Biochemist: The target is a DNA repair protein from Pseudomonadota: MNTMTVDDFHATIEFDPELDMFRGEILGLNGGADFYGKNPKELRTELKRSLQTFLDVCKEKGIEPRRHIA

The starting nanobody, numbered sequentially like the target, is: QVQLVESGGGLVQPGGSLRLSCAASGFTFRRYYVNWYRQVPGQGLEWVTSIDRHNDIDYADSVKGRFTVSRDNPKSTVSLQMNSLKPEDTGVYYCMALFTLGGPQVHWGQGTQVTVSS

A model of the two together, with the target as the first chain:
């Protein structure tokens, strides 16, 4: 399984045949966030967008964004 | 017009069970991440569980083994079965749907009250 990292957040990448795109899933969140792209550059861009949206929601609602995994 | 509506809250004794439902309309539900959060008095929301479009599920440690989330895409619903309820589970439960294809969108329900008390 392929991985990608932005700003110390890690994501797993896999092909989504239903959409004919790559899907990323950001790990270690108190919540869920994914993103889609056709190539590594798009994936990195969409990871940043999705992560920022999730972090903004967390700030607005007082949610701790990171999960501590034992 | 996107809408999420929670239901199934109520008053229950410790050790009891409740089943919450989150019903969606106005969008292609099967592609959304769905999260459950609960209101902690005097603080922000606490994450409870998440279910993605492929039925990959994560739970907060405080509810593992007691809560079960599931989704029914034909009915555009996500359910949260809550067993072995404790007074600490008391709060307003919100569902949240996240969709990121074509740009991130976040939708919240109005909340449903769960009270666990003798």
């Amino acid at each position: 399984m392929n991985t990608m990292t932005v700003d110390d957040f890690h994501a797993t990448i896999e092909f989504d045949p239903e959409l004919d795109m790559f899907r990323g899933e950001i790990l270690g969140l108190n919540g869920g966030a994914d993103f889609y792209g056709k190539n590594p550059k798009e994936l990195r861009t969409e990871l940043k967008r999705s992560l920022q949206t999730f972090l903004d929601v967390c700030k607005e609602k007082g949610i701790e964004p990171r999960r501590h995994i034992a | 017009q996107v809408q999420l509506v929670e239901s199934g809250g109520g008053l229950v004794q410790p050790g009891g069970s409740l089943r919450l439902s989150c019903a969606a309309s106005g969008f292609t539900f099967r592609r959304y991440y769905v999260n459950w959060y609960r209101q902690v008095p005097g603080q922000g929301l606490e994450w409870v569980t998440s279910i993605d479009r492929h039925n990959d599920i994560d739970y907060a440690d405080s509810v593992k083994g007691r809560f079960t989330v599931s989704r029914d895409n034909p009915k555009s619903t996500v359910s949260l079965q809550m067993n072995s309820l404790k007074p600490e589970d008391t709060g307003v439960y919100y569902c949240m749907a996240l969709f990121t294809l074509g740009g991130p969108q976040v939708h919240w329900g109005q909340g449903t009250q769960v009270t666990v008390s003798s």

Structural biologist: Every structure and binding effect we discuss is a computational prediction, not a measurement.

Biochemist: With tyrosine in place of Asn35 and glutamate in place of Ser50, does the binder attach better?

Structural biologist: No, it is predicted to attach far less well. In CDR1, Tyr35 still touches target Gly31 but loses asparagine's hydrogen bond to the target's Gly32 backbone. In CDR2, Glu50 pairs with target Arg67 but lies near target Glu25. Crowding or repulsion could be responsible, though neither edit can be singled out. The starting design remains the parent sequence.

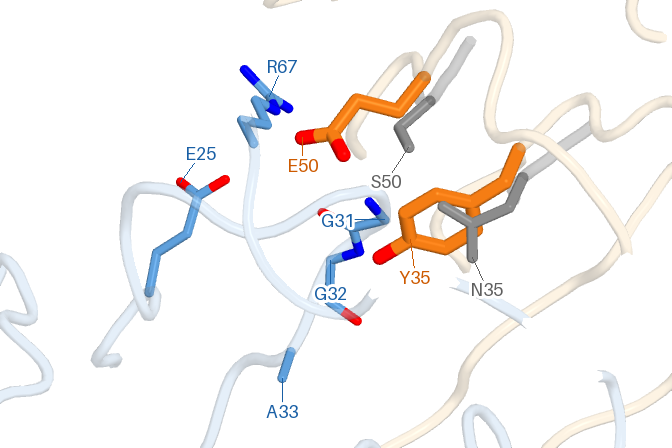
Tyrosine in place of Asn35 and glutamate in place of Ser50, with old side chains gray, new ones orange, and target Glu25, Gly31, Gly32 and Arg67 blue. Here and below, any dashes link polar atoms that lie close in one sampled model; the discussion ignores those that don't recur across predictions.

Biochemist: Does lysine in place of Ser50 make a better binder than the parent sequence?

Structural biologist: No, they are predicted to be on par. Serine only grazes the target, whereas lysine forms a salt bridge with its Glu25 and a hydrogen bond to its Gly31 backbone. Binder Asp58 loses its packing against target Arg67, which may offset those gains.

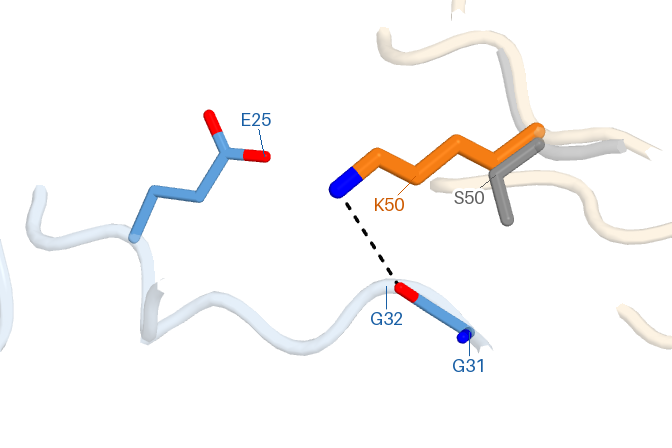
Lysine in place of Ser50, beside target Glu25, Gly31 and Gly32.

Biochemist: Should tyrosine in place of His54 count as a gain in binding?

Structural biologist: Yes, it gains predicted binding. This CDR2 histidine hardly reaches target Arg23, while tyrosine rests against it and hydrogen-bonds to target Asp16. The longer, hydroxyl-tipped side chain seems to span the gap. This candidate becomes the parent sequence.

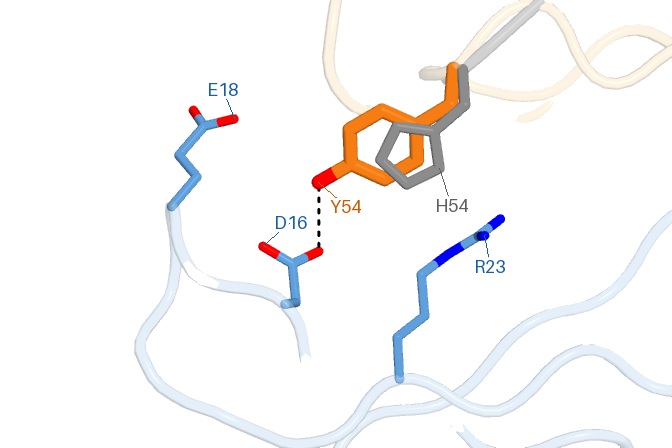
Tyrosine in place of His54, with target Asp16, Glu18 and Arg23.

Biochemist: Is binding impaired by asparagine in place of Ser50?

Structural biologist: Yes, predicted binding is impaired. Asparagine turns serine's faint contact into a hydrogen bond with the target's Gly31 backbone, so the contacts don't explain the decline.

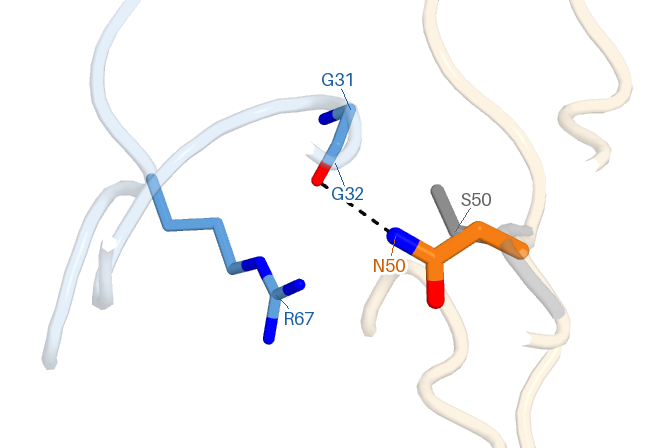
Asparagine in place of Ser50, with target Gly31, Gly32 and Arg67.

Biochemist: Does the binder attach better with phenylalanine in place of Arg30?

Structural biologist: No, it is expected to attach about as before. The CDR1 salt bridge to target Glu18 disappears, as does the one between binder Arg53 and target Asp16. Neither seems essential here.

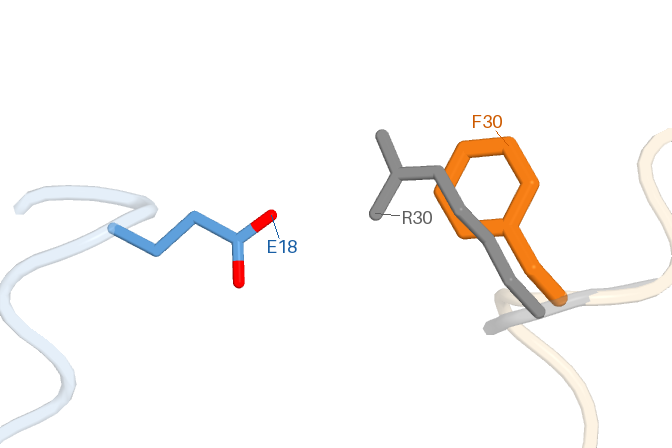
Phenylalanine in place of Arg30, with target Glu18.

Biochemist: Is the candidate with glycine in place of Arg30 a better binder?

Structural biologist: No, the prediction puts it level with the parent sequence. Removing the side chain again removes the bridge to target Glu18, suggesting that this pairing contributes little.

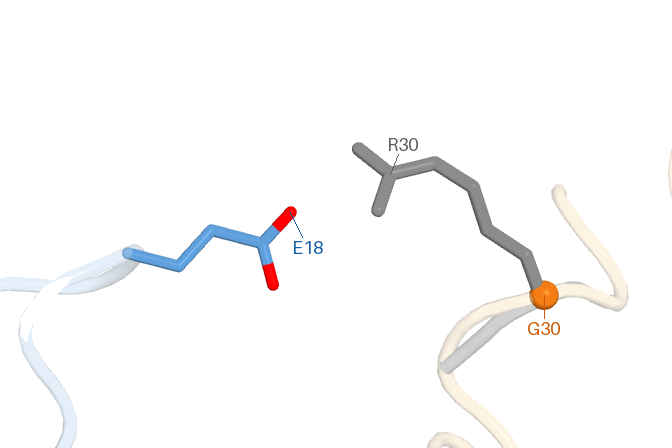
Glycine in place of Arg30, with target Glu18.

Biochemist: Is arginine in place of Asp52 a gain-of-binding edit?

Structural biologist: No, its computed effect is neutral. This CDR2 position swaps a salt bridge with target Arg23 for one with target Glu25. Binder Arg31 picks up target Asp16 and Leu19, but binder Tyr54 lets go of target Asp16 and Arg23. The exchanges may cancel.

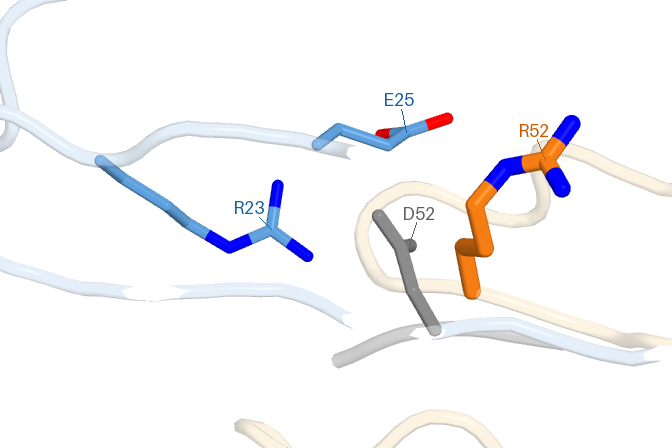
Arginine in place of Asp52, beside target Arg23 and Glu25.

Biochemist: Does leucine in place of Thr100 impair binding?

Structural biologist: Yes, modelled binding is weaker. In CDR3, threonine hydrogen-bonds to the target's Asp34 backbone and touches the target's Ser50. Leucine keeps the latter contact and adds target Thr53, but has no hydroxyl for the bond. Extra packing apparently cannot replace that polar anchor.

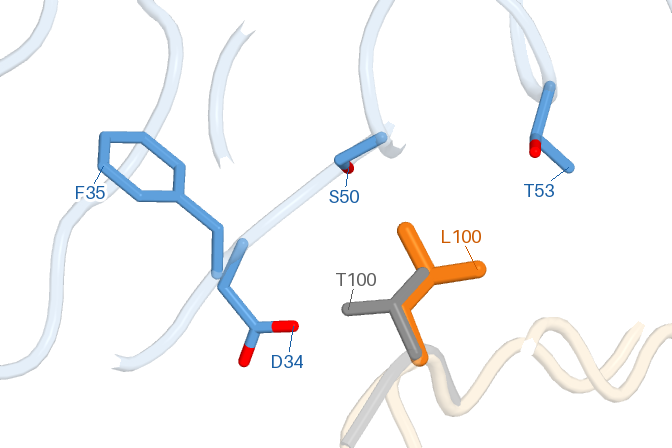
Leucine in place of Thr100, with target Asp34, Phe35, Ser50 and Thr53.

Biochemist: With lysine in place of Tyr54, is attachment better?

Structural biologist: No, the binder is predicted to attach less well. Lysine finds a salt bridge with target Glu14, but gives up tyrosine's contacts with target Asp16 and Arg23. Its positive charge also sits near that arginine, probably an unfavorable pairing. Tyr54 stays.

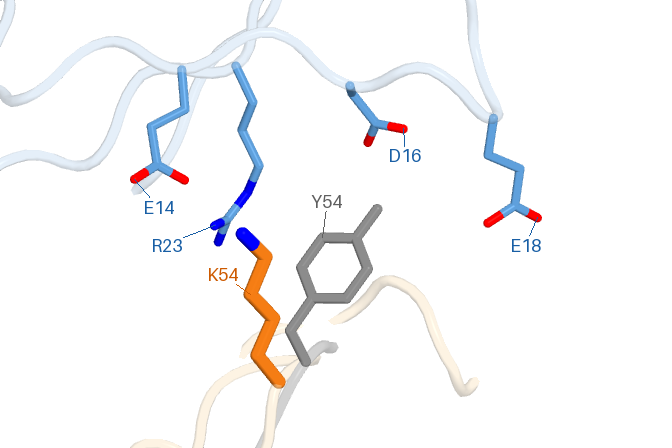
Lysine in place of Tyr54, with target Glu14, Asp16, Glu18 and Arg23.

Biochemist: Does tyrosine in place of Asp56 give a better binder?

Structural biologist: No, the two are on par in predicted binding. The edit removes a CDR2 negative charge near target Glu25, but the ring only brushes that residue, and binder Asp58 loses its packing against target Arg67. Any relief of repulsion seems to bring no net benefit.

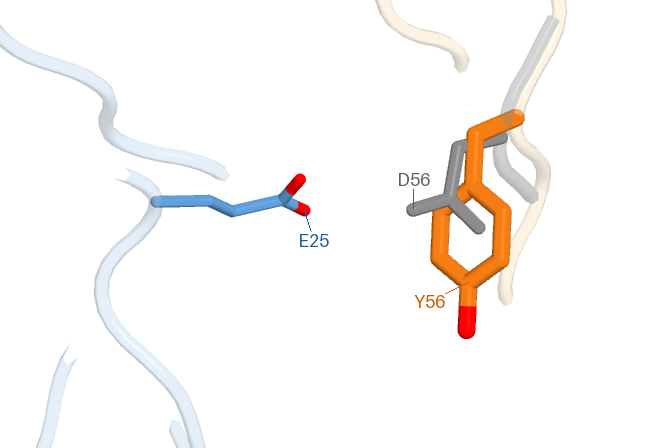
Tyrosine in place of Asp56, with target Glu25.

Biochemist: Does lysine in place of Tyr33 gain binding?

Structural biologist: No, it is modelled as neutral. This CDR1 tyrosine hydrogen-bonds to target Glu25 and lies across target Gly32, Ala33 and Asp34. Lysine instead forms a salt bridge with that glutamate and bonds to the target's Gly31 backbone, while binder Asn35 loses its hydrogen bond. Charge pairing may compensate for the lost contacts.

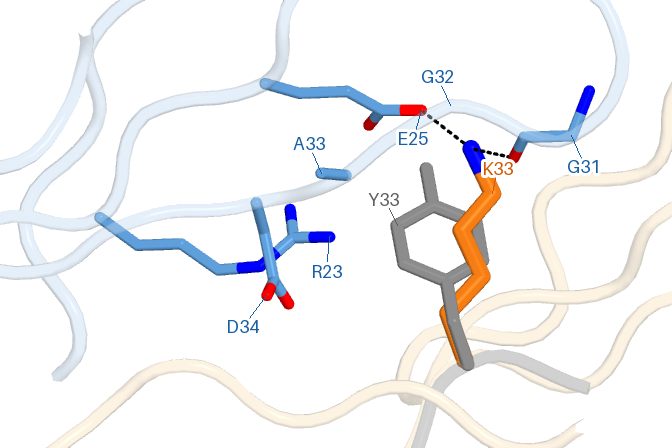
Lysine in place of Tyr33, with target Arg23, Glu25 and Gly31 through Asp34.

Biochemist: Is binding impaired by lysine in place of Arg53 together with proline in place of Leu98?

Structural biologist: No, it is predicted to be preserved. In CDR2, lysine retains arginine's salt bridges to target Asp16 and Glu18 and its hydrogen bond to target Tyr36. In CDR3, proline gives up leucine's contact with target Ala33. Binder Thr100 also loses its bond to the target's Asp34 backbone, so that bond alone may not explain why leucine fares poorly at position 100.

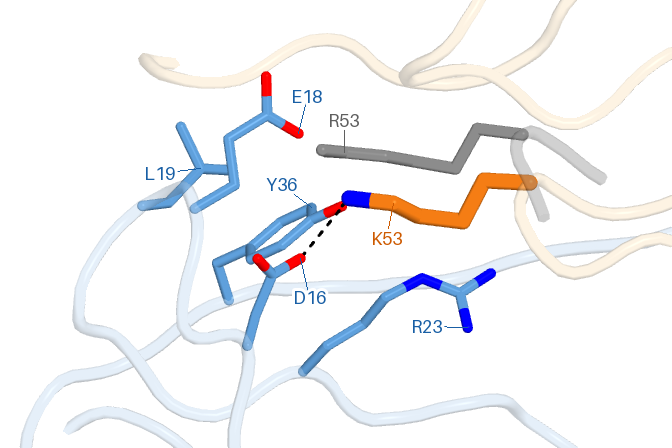
Lysine in place of Arg53, with target Asp16, Glu18, Arg23 and Tyr36.

Biochemist: Does histidine in place of Arg30 help the binder attach?

Structural biologist: No, computed attachment is about as before. Histidine keeps only a glancing contact with target Glu18. As with phenylalanine and glycine, the salt bridge appears dispensable.

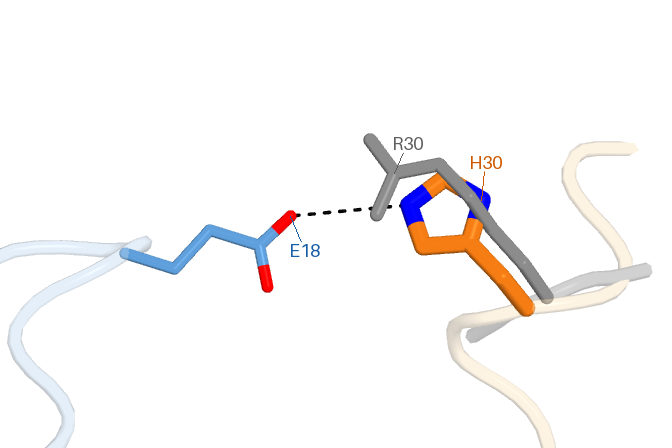
Histidine in place of Arg30, with target Glu18.

Biochemist: Is the version with aspartate in place of Leu98 the better binder?

Structural biologist: No, it is predicted to match the parent sequence. Aspartate loses the contact with target Ala33 and scarcely meets target Gly32, while binder Trp108 comes away from target Val57. Position 98 seems tolerant even of a charge.

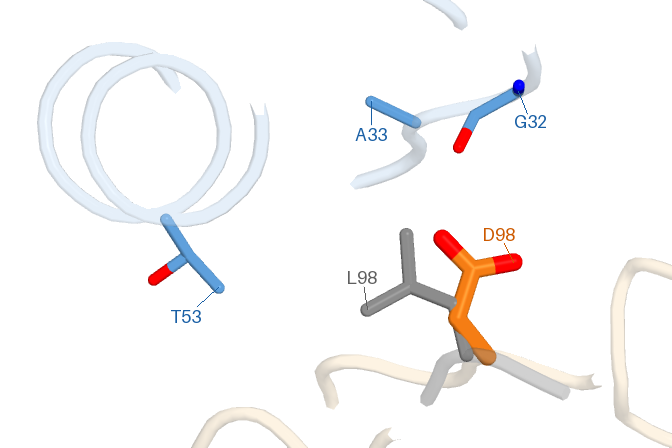
Aspartate in place of Leu98, with target Gly32, Ala33 and Thr53.

Biochemist: Should proline in place of Gly103 be considered a gain in binding?

Structural biologist: Yes, a gain is predicted. Either residue only skims target Arg49, although elsewhere binder Ser50 acquires a hydrogen bond to the target's Gly32 backbone. Proline restricts the backbone and might hold CDR3 in a useful shape, but the local contacts don't establish a reason. This candidate becomes the parent sequence, carrying Tyr54 and Pro103.

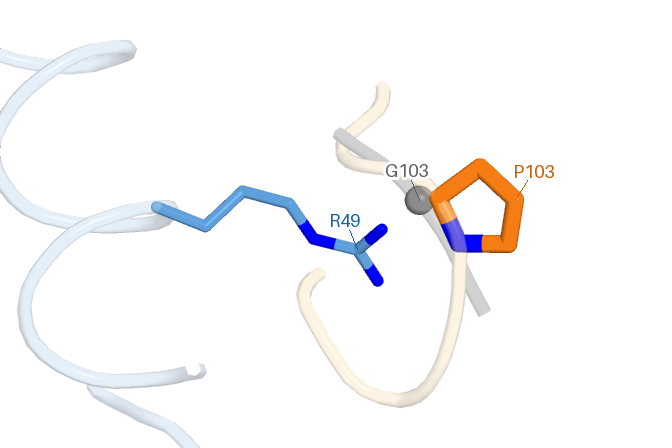
Proline in place of Gly103, with target Arg49.

Biochemist: Does binding suffer with methionine in place of Leu98?

Structural biologist: No, modelled binding is preserved. The flexible methionine leaves target Ala33 and settles against Ser50, Thr53 and Phe54 on the target's helix, apparently an even trade.

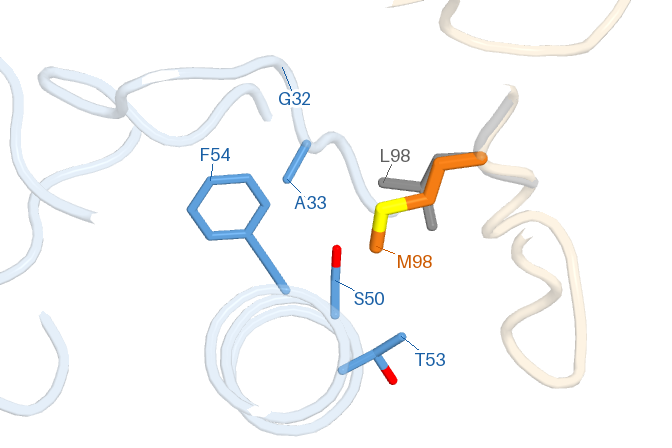
Methionine in place of Leu98, with target Ala33, Ser50, Thr53 and Phe54.

Biochemist: Does the binder attach better with arginine in place of Tyr33?

Structural biologist: No, it is expected to hold about as before. Arginine makes salt bridges with target Glu25 and Asp34, but sacrifices much of the ring's packing and approaches the positive target Arg23. Binder Ser50 and Arg53 also lose a polar contact each, so gains and costs plausibly balance.

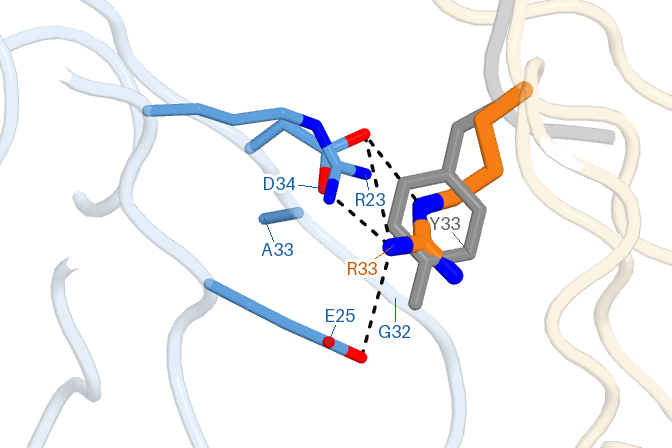
Arginine in place of Tyr33, with target Arg23, Glu25, Gly32 and Asp34.

Biochemist: With tyrosine in place of Asp52 and asparagine in place of Asp56, is the candidate a better binder than the parent sequence?

Structural biologist: Yes, it is predicted to be the better binder. Both aspartates lie near target Glu25, so the edits remove two likely repulsions. Tyr52 trades the salt bridge with target Arg23 for packing against it and a hydrogen bond to target Tyr36, and Asn56 hydrogen-bonds to target Glu25. Binder Arg31 gains target Asp16, Glu18 and Leu19, while binder Tyr54 loses its contacts. Neither edit can take the credit alone, and both are kept.

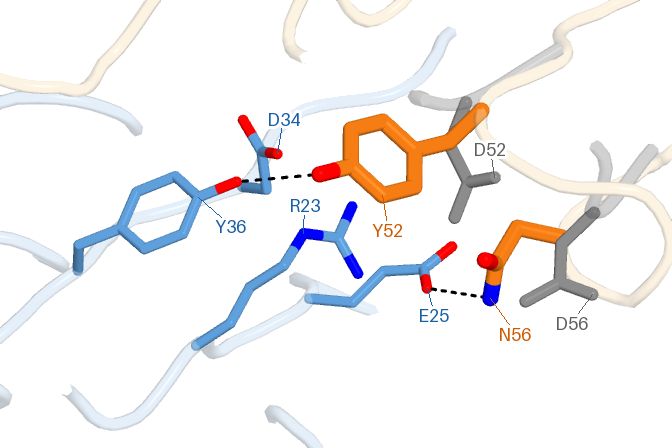
Tyrosine in place of Asp52 and asparagine in place of Asp56, with target Arg23, Glu25, Asp34 and Tyr36.

Biochemist: Which design is best overall?

Structural biologist: That candidate, carrying Tyr52, Tyr54, Asn56 and Pro103. It is predicted to bind far better than the starting design, and its interface is modelled with confidence.

Its sequence is: QVQLVESGGGLVQPGGSLRLSCAASGFTFRRYYVNWYRQVPGQGLEWVTSIYRYNNIDYADSVKGRFTVSRDNPKSTVSLQMNSLKPEDTGVYYCMALFTLGPPQVHWGQGTQVTVSS

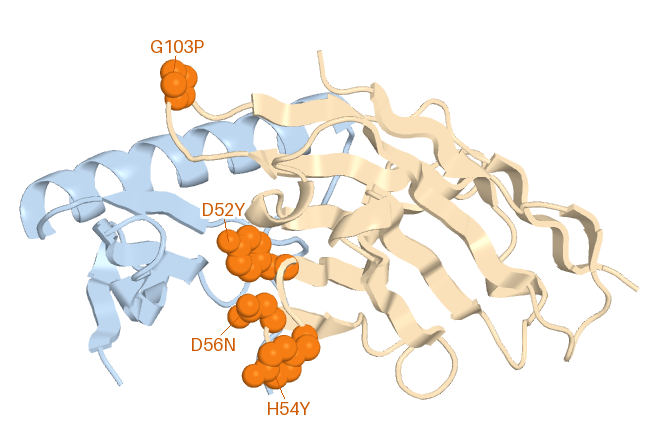
The whole final complex, with the target pale blue, the binder pale orange and side chains that differ from the start as orange spheres.

Biochemist: What does this target want from a binder?

Structural biologist: The favored models cover the target's Asn30 to Asp34 stretch with binder Tyr33, Asn35, Tyr37, Trp47 and Thr100, combining aromatic packing with hydrogen bonds to the target backbone. Nonpolar binder residues Leu45, Pro104, Val106 and Trp108 lie along the target's helix, and Leu101 meets target Leu19 and Tyr36, though no edit tests these five.

In CDR2, the predictions favor neutral hydrogen-bonding side chains facing target Arg23 and Glu25, namely Tyr52 together with Asn56. They prefer tyrosine at binder position 54, although its contacts don't persist in the final design, and proline at 103. Binder Arg31 and Arg53 supply positive charge to the target's Asp16 and Glu18 patch. Binder positions 30 and 98 tolerate varied side chains, and 33 accepts lysine or arginine.

The predictions argue against binder lysine at 54, leucine at 100, asparagine at 50, and tyrosine at 35 combined with glutamate at 50. They also caution against relying on a new salt bridge: on this surface of mixed charges, it often comes with a repulsion or a lost contact elsewhere.